Designing a nanobody against a bacterial polymerase nucleotidyl transferase domain-containing protein

Target sequence: MKKTPNISLKEIEKYSREIAEKFHPEQIILFGSHAYGEATPDSDVDLLVVMEFVGRPVDKSYEIRRSTKSPFPLDLLVRRPSDLQRRIELGDFFLKEIMERGKVLL

Starting nanobody, numbered sequentially along the chain: QVQLVESGGGLVQVGGSLRLSCVVSGSTFSDYYVGWYRQAPGKRREMVADIFPDGDTEYAGSVKGRFTISRDNAKKTSYLQMNNVKPEDTGVYYCRLSPERGYWGQGTQVTVSS

Computed backbone of the complex, before any changes:
Amino acid sequence: MKKTPNISLKEIEKYSREIAEKFHPEQIILFGSHAYGEATPDSDVDLLVVMEFVGRPVDKSYEIRRSTKSPFPLDLLVRRPSDLQRRIELGDFFLKEIMERGKVLL
Amino acid sequence: QVQLVESGGGLVQVGGSLRLSCVVSGSTFSDYYVGWYRQAPGKRREMVADIFPDGDTEYAGSVKGRFTISRDNAKKTSYLQMNNVKPEDTGVYYCRLSPERGYWGQGTQVTVSS
């Protein structure tokens, strides 16, 4: 008998609202197994945050992480709108899949 | 490829202490956030402690004051010192490297005997 529930969309949405309140992104998009119907209880939550920022995407991801309290293991990608658009125009399949199959939370 | 190996788990009595280690290979360790998580049977993995590249830390409320996370960048190792352990601390402990794509270790079992 399966005893462990998956991380719920409500939990993911609650965390995403904290990001929205503190950082005011243009979009937050759920991708990966939780968006595509493939999640297990051990699946990471995958979020793409689309916003303007200065510096490296990884540093902005750290800033968001330390300013928020993720209750689950989190893969957090941060991208500028113009960089996201440019990569998709260049044929970035990973980002194209996110924009095509992802679930917009914000 | 990045590999994480946890060690130091085992049987510990209530109120006792245990130190876990997470050794990282195949990556620059110093740039990465490290998280420790635990999973009890039938439960989801839950956050225990985080340590950022600059050494800043955060803890779950259930372990604050009892557990200490640290890192040694020269050894590419994170440590989790568990003091005053309780039965609810029983579970498999995992380390995770972030920020964008997470890397997980295989886990080390901690069993707190009552």

All structures and binding effects described here are computed predictions, not experimental measurements.

Step 1. What does D54Q in the binder's CDR2 do? Result: A predicted loss against the starting design, which remains the template. Binder D54 forms a salt bridge with R66 on a target helix, and the variant has no reliable pose. Glutamine can form hydrogen bonds but has no charge, so losing the attraction to R66 is a likely cause.

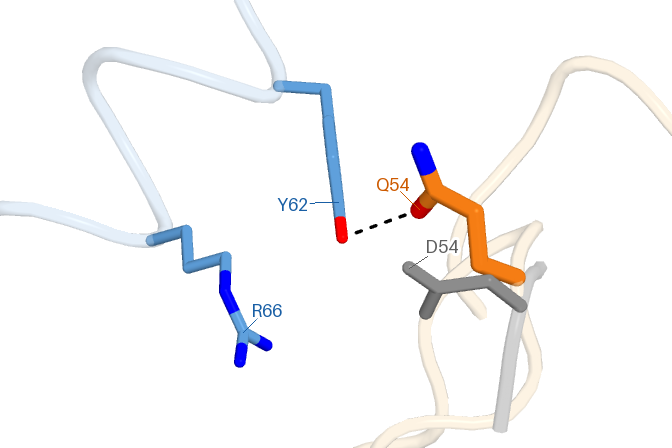
D54Q beside target Y62 and R66, with the old side chain in gray, the new one in orange and target residues in blue. Here and below, any dashes link polar atoms that lie close in one sampled model; the text follows the consensus of the predictions, so the two can differ.

Step 2. How does S98D in CDR3 fare? Result: It is inferior by the score and is dropped. Binder S98 hydrogen bonds to target R65, so aspartate might seem a natural partner, yet the variant cannot be placed with confidence. The contacts do not explain this, though the nearby acidic target D75 may disfavor another negative charge.

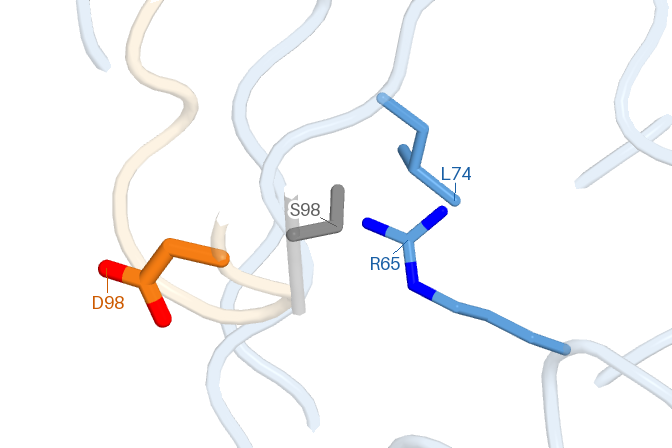
S98D with target R65 and L74.

Step 3. What happens with Y33R in CDR1? Result: A large predicted loss, so the template stands. Binder Y33 packs against target Y62 and R65, and its backbone hydrogen bonds to Y62. With arginine, no dependable pose emerges. A positive charge is probably a poor replacement for a ring on a helix face that already carries R65 and R66.

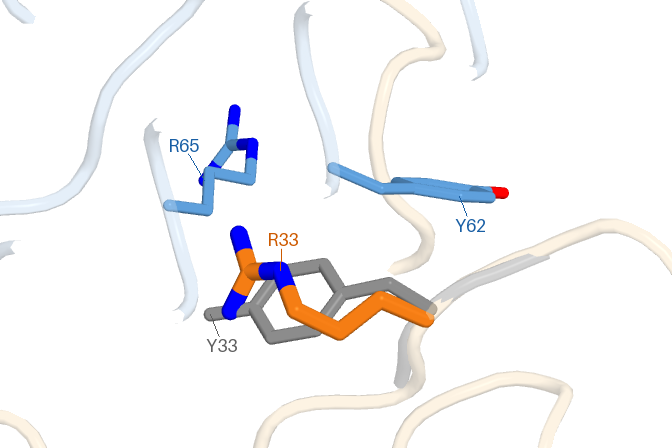
Y33R laid onto the earlier design's pose, with target Y62 and R65.

Step 4. What comes of D31S+R96D, in CDR1 and CDR3? Result: The variant is expected to be a much weaker binder and is discarded. Binder D31 hydrogen bonds to target Y62 through its backbone, while R96 forms salt bridges with target D44 and D75 and a hydrogen bond to the L74 backbone. The new pose is uncertain. Reversing the charge beside two aspartates is the likelier culprit, but the mutations are not separated here.

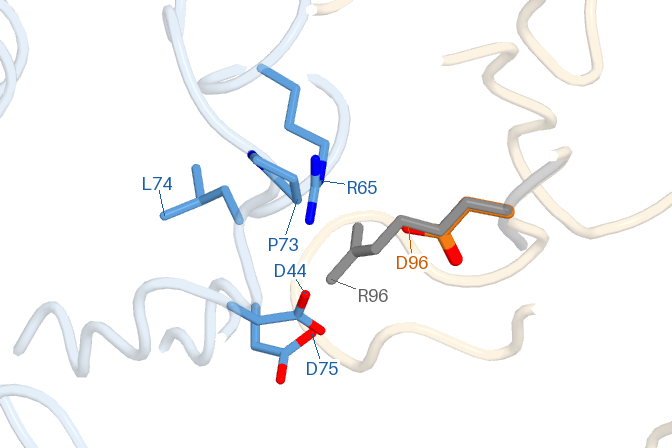
R96D laid onto the earlier design's pose, with target D44, R65, P73, L74 and D75.

Step 5. What about R96H alone? Result: It is far inferior by the score, and R96 stays. Again there is no trustworthy pose. Histidine is shorter than arginine and mostly neutral, so it probably cannot bridge target D44 and D75. Those salt bridges seem to outweigh any repulsion between binder R96 and the nearby target R65.

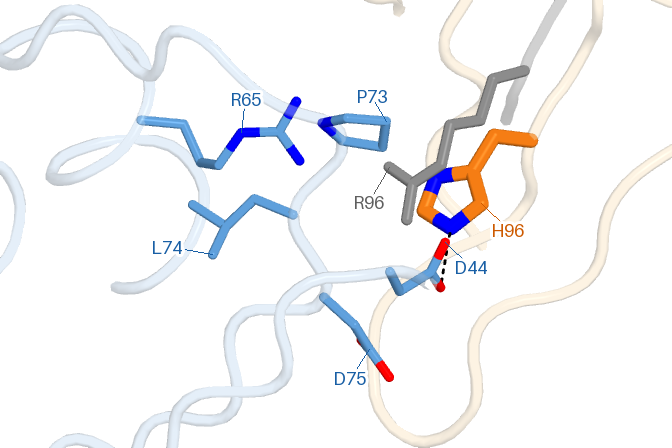
R96H with target D44, R65, P73, L74 and D75.

Step 6. What does R101I in CDR3 do? Result: A large predicted gain, and this variant becomes the template. Binder R101 only grazes target D75 and F94, whereas I101 packs against D75 and L77 on a target strand. Binder D56 also gains a salt bridge with target R66. A compact hydrophobic side chain appears to suit the surface around L77 better than a long, charged one.

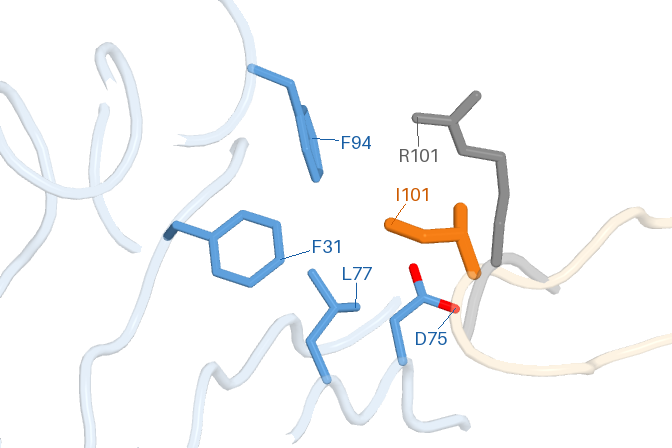
R101I with target F31, D75, L77 and F94.

Step 7. How does Y33K in CDR1 fare? Result: The model expects a much weaker binder, so Y33 stays. In this template, the tyrosine packs against target Y62 and hydrogen bonds to it through the backbone. Lysine, like arginine before it, leaves the pose unresolved, which strengthens the inference that positive charge here clashes with target R65 and R66.

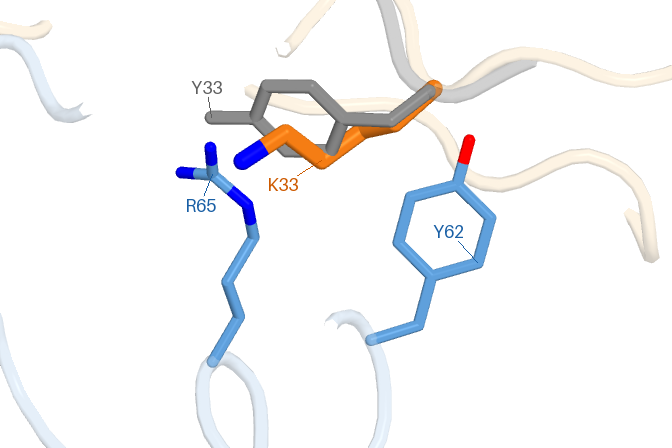
Y33K laid onto the earlier design's pose, with target Y62 and R65.

Step 8. What follows from S98T+G102P, both in CDR3? Result: A large predicted loss, and neither is kept. The backbones of binder S98 and G102 hydrogen bond to target Y62 and D75 respectively, and the variant has no convincing pose. Proline lacks a backbone NH and restricts the loop, while threonine adds a branch close to the backbone. Either could disturb these bonds.

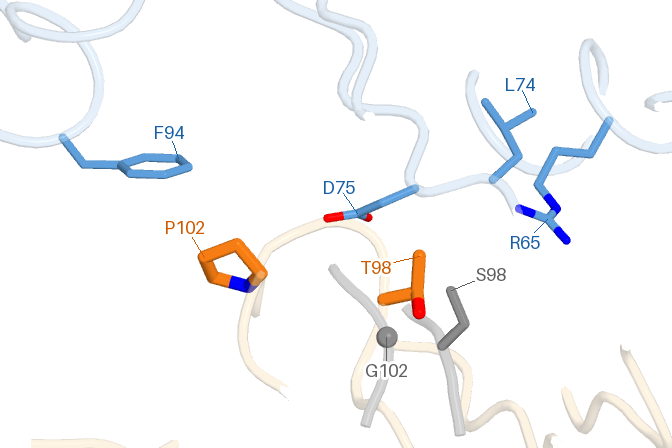
S98T+G102P with target R65, L74, D75 and F94.

Step 9. What about S98G+I101V, in the same loop? Result: The pair is far inferior by the score and is set aside. The template has binder S98 bonded to target Y62 and I101 packed against target D75 and L77, but the variant cannot be positioned reliably. Glycine may loosen the loop and valine may fill the site less well; their shares of the loss are unknown.

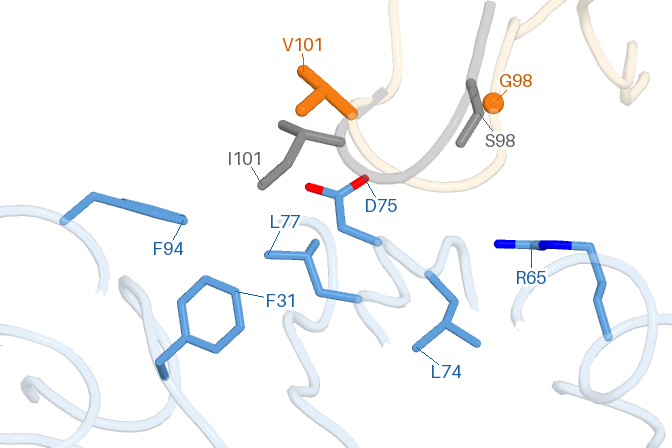
S98G+I101V with target F31, R65, L74, D75, L77 and F94.

Step 10. What does P99R in CDR3 do? Result: The variant is expected to be a stronger binder and takes over as the template. By now binder P99 makes only glancing contact with target V58, S61 and Y62. R99 packs against V58, and binder R96 gains packing against target P73. No new salt bridge appears, so the benefit may come from greater reach or from lifting proline's constraint on the backbone.

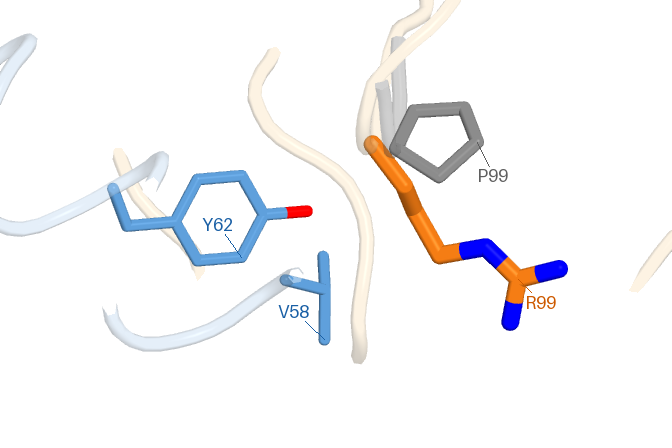
P99R with target V58 and Y62.

Step 11. How does Y33W+F52T, in CDR1 and CDR2, compare? Result: It is about level by the score, and the template is retained. Binder W33 keeps the tyrosine's packing against target Y62 and R65 and adds R66, while position 52 goes from touching all three to Y62 alone. Binder R44 gains contact with target P41, but the backbone hydrogen bonds from binder positions 31, 33 and 98 to Y62 disappear. Gains and losses may cancel.

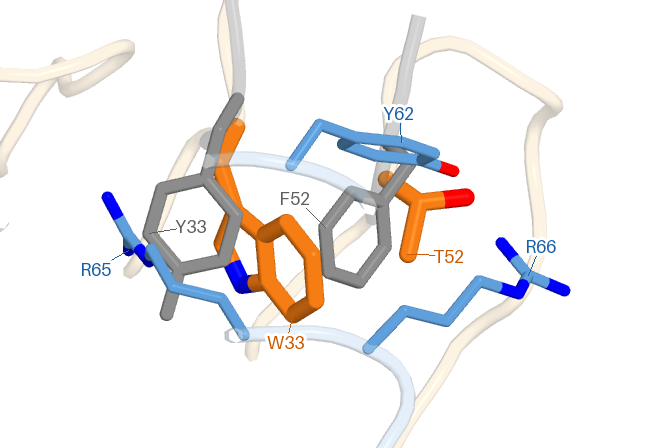
Y33W+F52T with target Y62, R65 and R66.

Step 12. What comes of Y33L+E58K, in CDR1 and CDR2? Result: A predicted gain, and both mutations enter the template. Binder L33 preserves the packing against target Y62 and R65 and the backbone bond to Y62, so a ring seems unnecessary. Binder E58 hardly reaches target R66, whereas K58 hydrogen bonds to the backbone of target R65 and T68. Binder R96 loses its packing against target P73. The lysine's new bonds are a plausible source of the gain, but neither mutation is tested alone.

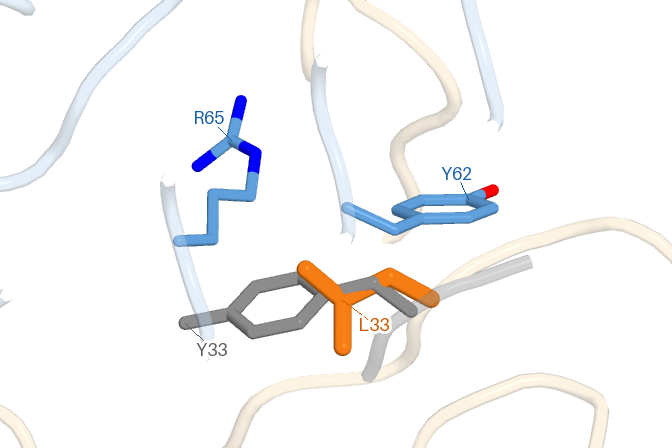
Y33L with target Y62 and R65.

Step 13. What happens with D54E+S98Y, in CDR2 and CDR3? Result: A weaker binder is predicted, and the template is unchanged. Binder E54 keeps the salt bridge with target R66. Y98 retains the backbone bond to target Y62, packs against R65 and D75, and hydrogen bonds to R65 and the L76 backbone. However, binder L33 loses its packing against R65. The tyrosine may crowd that spot, or the longer glutamate may fit less well; the added contacts alone do not account for the outcome.

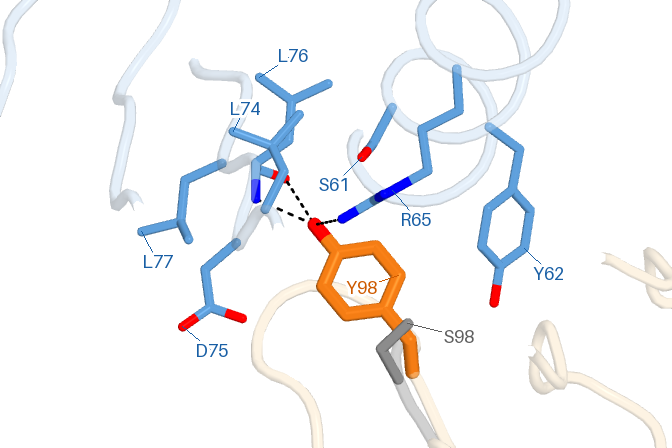
S98Y with target S61, Y62, R65, L74, D75, L76 and L77.

Step 14. How does E100R in CDR3 fare? Result: It is inferior by the score, so E100 stays. The glutamate forms a salt bridge with target R79, packs against V58, L76 and L77, and makes hydrogen bonds with R65 and the backbone of L76 and V78. R100 keeps only the L77 packing and brings positive charge next to R79, while binder I101 loses contact with L77. Repulsion probably pushes this part of the loop off the target strand.

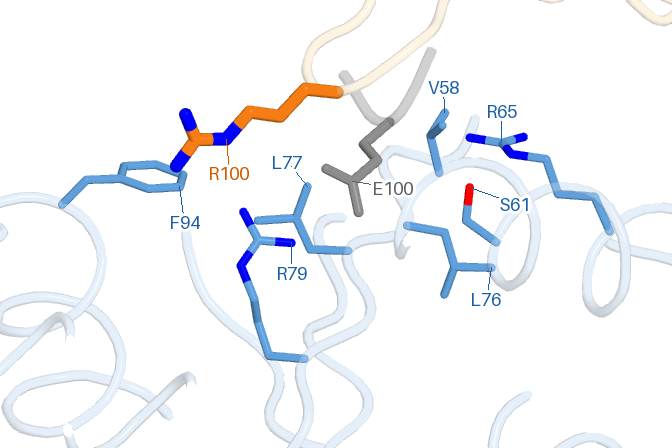
E100R with target V58, S61, R65, L76, L77, R79 and F94.

Step 15. What does F52G in CDR2 do? Result: There is essentially no predicted change, and F52 is kept. Its ring packs against target Y62, R65 and R66, whereas glycine scarcely touches the helix. Binder D50 gains a salt bridge with R66, and binder D54 now packs against and hydrogen bonds to Y62. Meanwhile, binder D31 loses a salt bridge with target R56, and both D31 and L33 lose their backbone bonds to Y62. Neighbors appear to compensate for the missing ring.

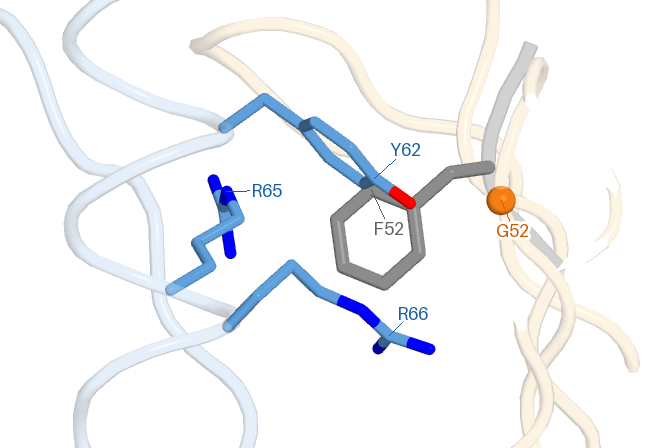
F52G with target Y62, R65 and R66.

Step 16. What about R99F in CDR3? Result: The two designs are roughly equal by the score, so R99 remains. Both side chains pack against target V58, and phenylalanine removes the positive charge near target R56 without a clear benefit. This suggests that contact with V58, or simply the absence of proline, matters more than charge here.

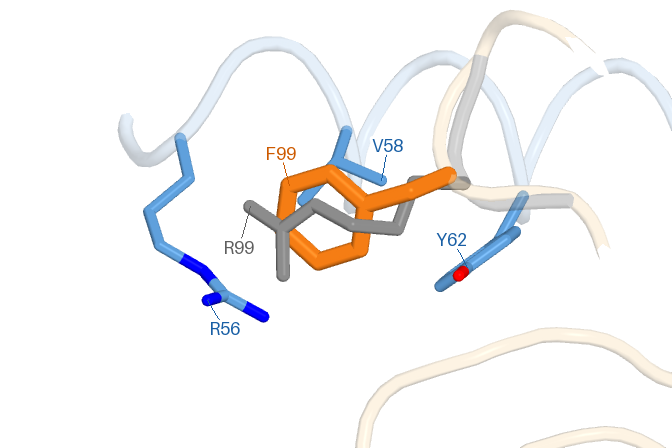
R99F with target R56, V58 and Y62.

Step 17. What follows from R96L in CDR3? Result: A predicted loss, and the template holds. Binder R96 bridges target D44 and D75 and bonds to the L74 backbone, while L96 makes no lasting contact with the target. Binder L33 also loses its packing against target R65. As with histidine and aspartate, the likely problem is the lack of a long, positive side chain for this acidic site.

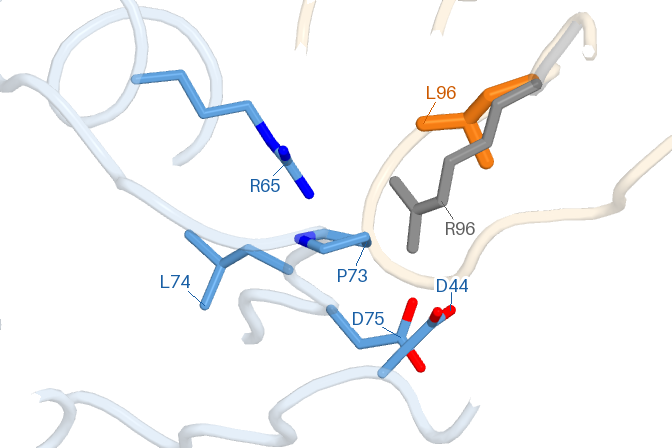
R96L with target D44, R65, P73, L74 and D75.

The best design overall is the template from step 12, carrying Y33L+E58K+P99R+R101I. It has a confidently modelled interface and is expected to be a much stronger binder than the starting nanobody.

Final sequence: QVQLVESGGGLVQVGGSLRLSCVVSGSTFSDYLVGWYRQAPGKRREMVADIFPDGDTKYAGSVKGRFTISRDNAKKTSYLQMNNVKPEDTGVYYCRLSREIGYWGQGTQVTVSS

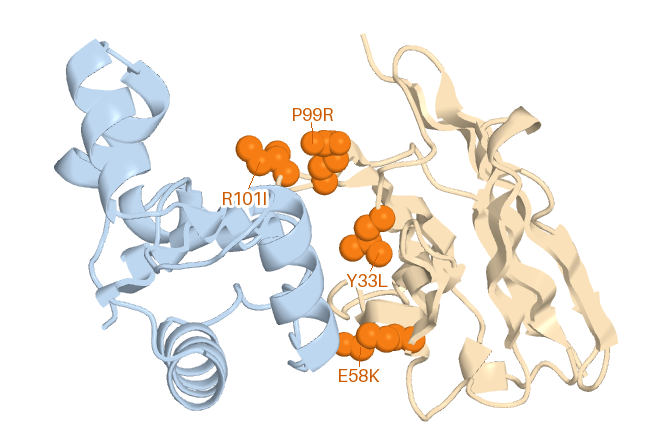
The final complex, with the target in pale blue, the binder in pale orange and the side chains that differ from the start as orange spheres.

What does this target want from a binder? The predictions favor a CDR3 that matches the strand from target L74 to R79: arginine at binder 96 for target D44 and D75, glutamate at 100 for R79, and isoleucine at 101 against D75, L77 and F94. At binder 99, arginine and phenylalanine serve about equally against target V58. Serine at 98 and glycine at 102 are best kept, although most replacements were tried only in pairs.

Along the target helix, the predictions favor an uncharged, hydrophobic residue at binder 33 against Y62 and R65, and aspartate at 54 facing R66, supported by binder D56. Lysine at binder 58 reaches the target backbone at R65 and T68, though its benefit is seen only together with L33. The ring at 52 appears dispensable. Binder framework residues Y37, Q39, G42, R44 and W104 also touch the target but are not varied.

The changes to avoid, according to the predictions, are positive charge at binder 33 or 100, aspartate at 98, and removing the charge at 54 or 96.